The target is the septum formation inhibitor from Enterobacteriaceae.

Target sequence: MSNTPIELKGSSFTLSVVHLHDANPEVIRQALEDKIAQAPAFLRHAPVVVNIASIEEEVEWRAINEAIAATGLRIMGVSGCKIPRLKTEIDRAGIPLLTEGKEKASRPAPSEPTRRRQLLVRSQKRV

Starting nanobody (VHH), numbered sequentially along the chain: QVQLVETGGGLVQPGGSLRLSCTASGFTFSWYSFNWVRQAPGKGLEWLSLISSSGGYTSYADSVKGRFTISRDNAKNTLYLQMNSLQPDDTAVYFCARSKGGYIIKSLSGVDHWGQGTQVTVSS

Predicted complex (target, then binder):
């Protein structure tokens, strides 16, 4: 019988994904506050992944990070970064750079359906 | 309202130095990259320099590289341009220019707000 203090296991979690189409921190903050107000029980203080695949120009990660954090959302990682200097900035901030584009068939959905690839548009909660 | 106010222009002899300041109000200064842009008499706008929101990244046009230094003080909401080794062809109106939010664009196309400008005249 083994009394190990930990076990390392692989598992899958579904998180909301915030897809940025504009890097303006004031636009980001306002849009997120509007979404959170529509679903506060679900989104307030929620863990999220931020996808920046639509951002193809040099941007200020610190300003974006501060704007998202000001809404109370908790950034767990960034996906879709295409710009090497921006990857370095995100990594230095201690935020995981996540890979996407591969399907993870072993990932279960949570009991409250949250799609890891998208944040629902205002008109509907995902559950 | 977004306001950008440049100061520190004036008359200086060739080889001299000036320091320009730009005081910002009406927005979160530390969220934005900033530029210096100049317009010489009878000429178009010339982009000179950019500084990132934290100050950790700077870029310069070849025409001023090594002579001009962009800096910022986020606690004072102030942007600076230190200009050394000034020559008569540096004579221009100098503008403080805010980059559209979240972007680092090393050109005029990235600017969304302008100050009124401050005159710099380099003449003996």

All structures and effects described here are computed predictions, and none rests on a binding measurement.

## Step 1: G101→S

G101→S, in CDR3 of the nanobody, is predicted to hurt binding relative to the starting design, which remains the baseline. G101 forms a backbone-to-backbone hydrogen bond with target loop residue N24, whereas the serine variant cannot be placed reliably. The close approach may need glycine's small size or conformational freedom.

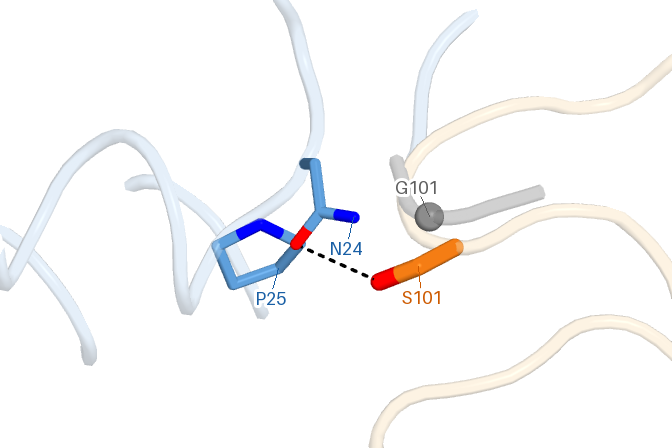
G101→S near target N24 and P25, with the old side chain in gray, the new one in orange and target residues in blue. The close-ups each come from a single predicted structure, whose polar contacts are dashed; the text follows the consensus of the predictions, so the two can differ.

## Step 2: S53→R

S53→R, in CDR2, appears to diminish predicted affinity sharply and is dropped. S53 hydrogen-bonds to target E60 and R62 through both backbone and side chain. With arginine, no dependable binding mode emerges, plausibly because a long cation crowds the site and repels R62.

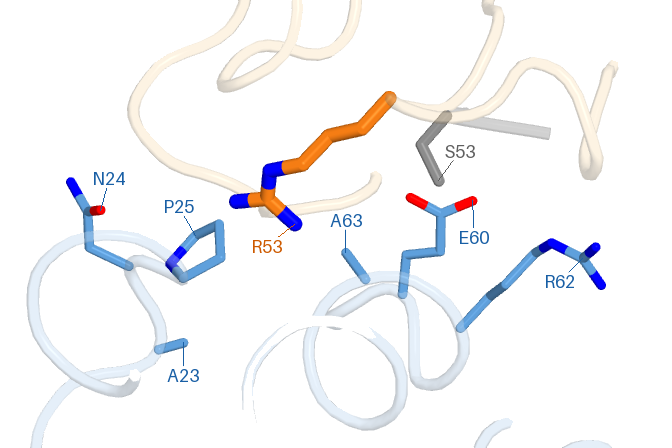
S53→R with target E60, R62 and A63.

## Step 3: G102→V

Against the baseline, the CDR3 variant G102→V is expected to bind far more weakly, so glycine stays. The backbone of G102 pairs with that of target E60, but the variant's position on the target is uncertain. A branched side chain probably obstructs this close pairing of two loops.

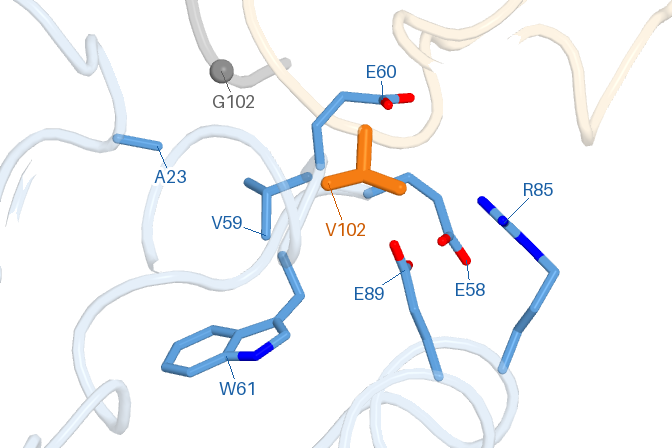
The G102→V variant laid onto the earlier design's pose, with target E58, V59, E60 and W61.

## Step 4: I104→L

In terms of modelled binding, I104→L in CDR3 is neither a gain nor a loss, and the baseline keeps isoleucine. I104 lies against target E58, V59 and E60 and shares a main-chain hydrogen bond with E58. Leucine retains only the contact with E60. The contacts do not explain why this loss is tolerated.

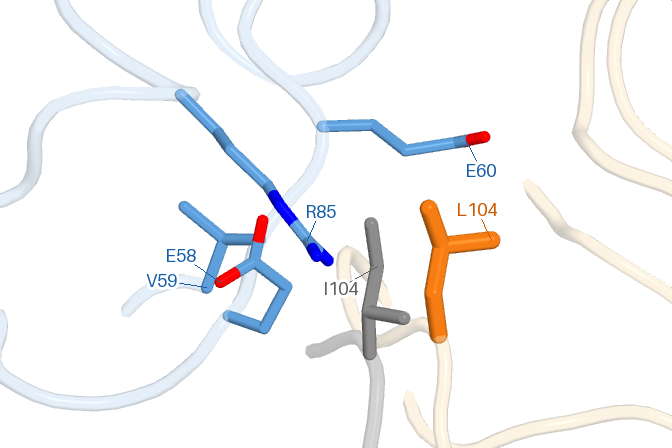
I104→L with target E58, V59 and E60.

## Step 5: Y103→L

Y103→L, also in CDR3, is predicted to matter little for binding and is not adopted. Tyrosine rests against target A23, E57 and V59 and hydrogen-bonds to the A23 backbone, while leucine contacts only E57. The similar outcome suggests that neither the ring nor its hydroxyl is essential.

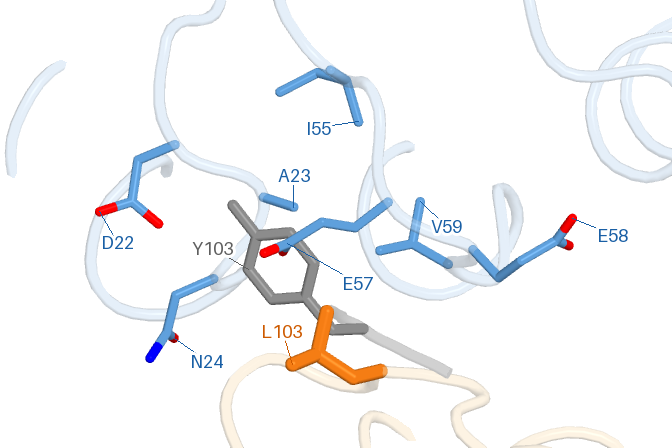
Y103→L with target A23, E57 and V59.

## Step 6: S52→K

S52→K, in CDR2, seems to enhance computed affinity and enters the baseline. Serine only grazes target E60, whereas lysine lies along it and reaches helix residue E89 to form a salt bridge. Its length and positive charge likely suit this acidic patch. Elsewhere in the nanobody, the S33 backbone gains a hydrogen bond to E60, and Y103 loses its bond to target A23.

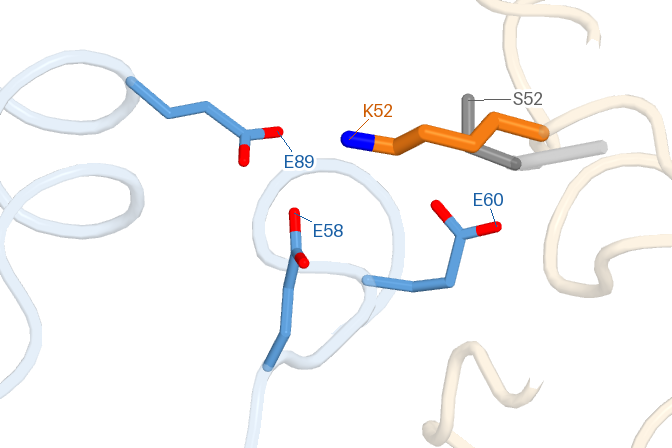
S52→K with target E58, E60 and E89.

## Step 7: W31→R

Compared with the new baseline, the CDR1 variant W31→R is predicted to bind much more weakly and is discarded. Tryptophan covers target helix residues P25, E26, A63, E66 and A67 and hydrogen-bonds to E66. Arginine yields no well-defined complex. Despite the nearby glutamates, a positive charge apparently cannot replace a broad ring over proline and alanines.

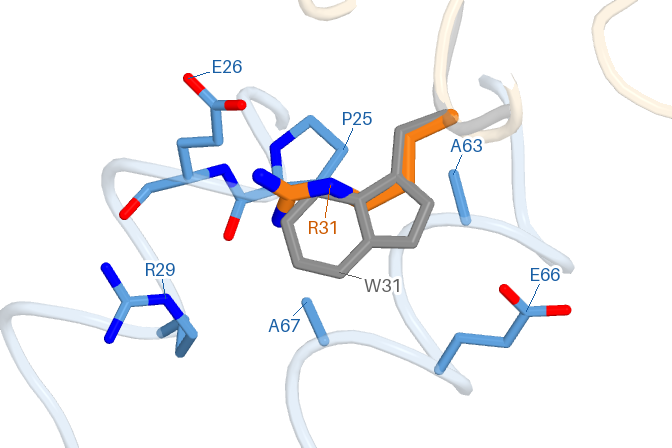
The W31→R variant laid onto the earlier design's pose, with target P25, E26, A63, E66 and A67.

## Step 8: I105→R

For predicted binding, I105→R in CDR3 is an improvement over the baseline, and it is carried forward with K52. Isoleucine makes no consistent contact with the target, while arginine forms a salt bridge with target E57. The gain probably comes from giving an unused position a charge that complements the acidic loop.

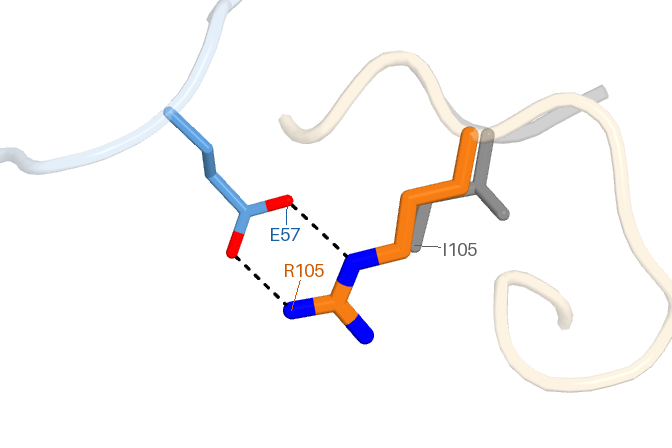
I105→R with target E57.

## Step 9: G101→L

G101→L is expected to hurt binding severely, and the baseline is unchanged. Glycine's main-chain hydrogen bond to target N24 is again at stake, and the variant has no trustworthy placement. Both a small polar residue and a larger hydrophobic one fare poorly here, pointing to limited space or backbone geometry more than to polarity.

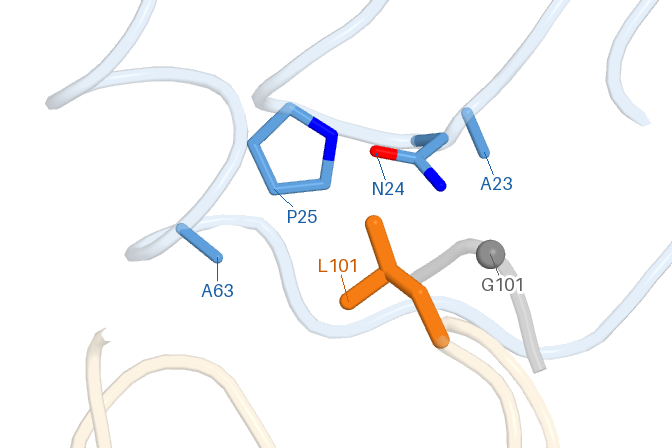
G101→L with target A23, N24, P25 and A63.

## Step 10: W31→D

W31→D appears to reduce modelled affinity greatly and is not kept. In this baseline, tryptophan covers the same helical patch, extends to target R29 and still hydrogen-bonds to E66. The aspartate variant's binding mode is unresolved. A short carboxylate would leave the nonpolar surface uncovered and could repel target E26 and E66.

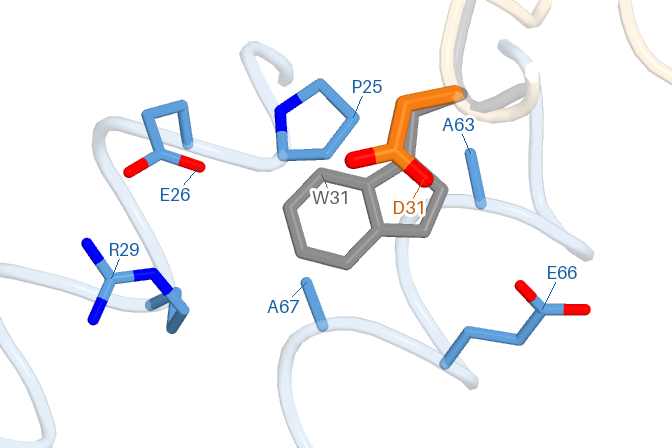
The W31→D variant laid onto the earlier design's pose, with target P25, E26, R29 and E66.

## Step 11: S33→K

Relative to the baseline, the CDR1 variant S33→K is computed to bind far less tightly, so serine is retained. S33 hydrogen-bonds to target E60. Lysine could in principle pair with that glutamate, yet no reliable complex is obtained. It may be too long for a partner already within reach of serine.

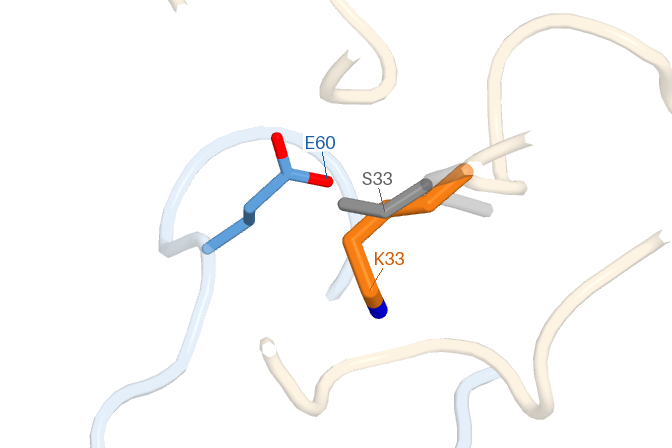
S33→K with target E60.

## Step 12: S33→F

In terms of expected binding, S33→F is a large setback and is set aside. Phenylalanine lacks the hydroxyl that bonds to target E60, and the variant cannot be positioned with confidence. Together with the lysine result, this suggests that the site has little room for bulk, charged or not.

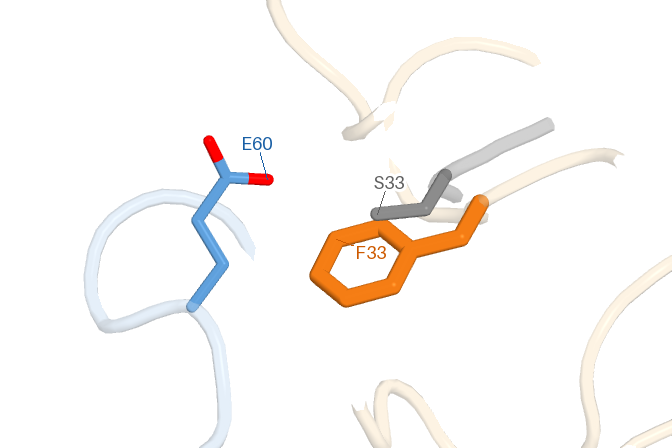
S33→F with target E60.

## Step 13: S53→P

S53→P is predicted to harm binding substantially, leaving the baseline as it is. Proline sits against target E60 but loses serine's hydrogen bonds to E60 and R62, having neither a hydroxyl nor a backbone NH. Nanobody S54 gains hydrogen bonds to E60, but S33 loses its own, and K52 loses both its E60 contact and its salt bridge with target E89. The rigid ring seems to rearrange the network around E60.

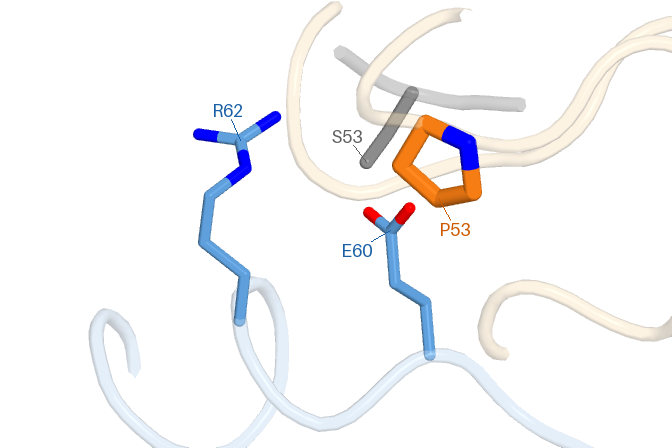
S53→P with target E60 and R62.

## Step 14: S54→D

S54→D, in CDR2, seems to raise predicted affinity and joins K52 and R105 in the baseline. Serine rests against target R62, whereas aspartate only brushes it, and nanobody S53 now fits against target E60. These contacts do not clearly explain the gain. Longer-range attraction to R62 is possible, although no salt bridge appears.

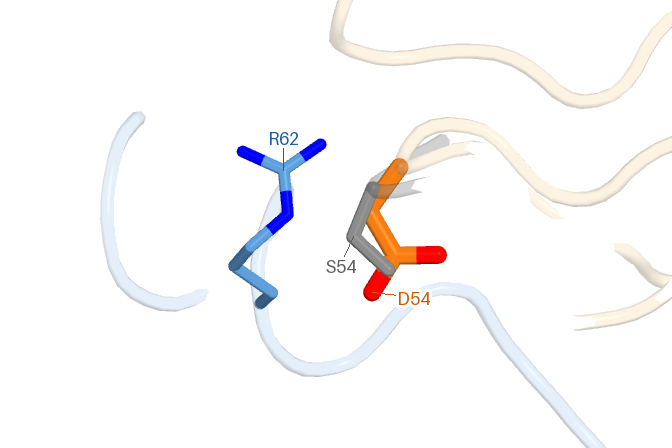
S54→D with target R62.

## Step 15: G102→L

Set beside the baseline, the G102→L variant is modelled as a far weaker binder and is rejected. Glycine's backbone pairing with target E60 gives way to glancing contacts with E58 and E60, and neighbouring G101 loses its hydrogen bond to target N24. As with valine, the added side chain likely holds CDR3 away from the surface.

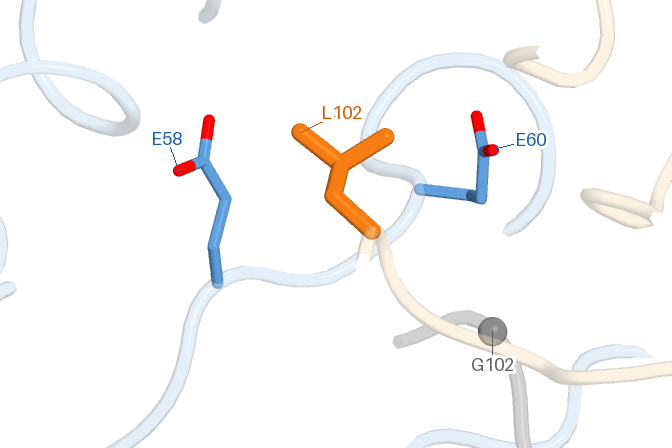
G102→L with target E58 and E60, the old binder laid onto the new pose.

## The best design

The best design of the series carries S52→K + S54→D + I105→R. It is predicted to bind far better than the starting design, and its interface is modelled with confidence.

Final sequence: QVQLVETGGGLVQPGGSLRLSCTASGFTFSWYSFNWVRQAPGKGLEWLSLIKSDGGYTSYADSVKGRFTISRDNAKNTLYLQMNSLQPDDTAVYFCARSKGGYIRKSLSGVDHWGQGTQVTVSS

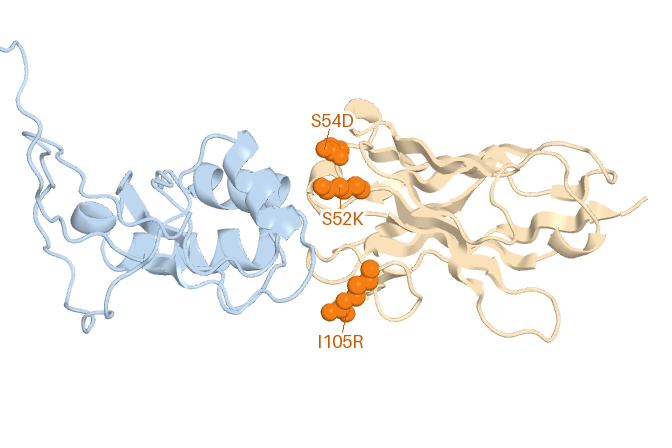
The whole final complex, with the target in pale blue, the nanobody in pale orange and the side chains that differ from the start as orange spheres.

## What the target wants from a binder

The predictions favor a binder that fits closely around target E60 and covers the adjacent helices. On the nanobody, this means a large aromatic residue, tryptophan, at 31; small hydrogen-bonding serines at 33 and 53; and glycines at 101 and 102, whose backbones pair with target N24 and E60. Nanobody S30 and Y32 also hydrogen-bond to the target, at R62 and N24 respectively, but are not varied here.

Around this core, the predictions favor long cations at 52 and 105, reaching target E89 and E57, and aspartate at 54, near target R62. Positions 103 and 104 supply packing, and each tolerates leucine.

The predictions disfavor side chains at 101 or 102, bulk at 33 or 53, proline at 53, and a charge of either sign in place of W31. Complementary charge appears to help only where the side chain has room and the core contacts are preserved.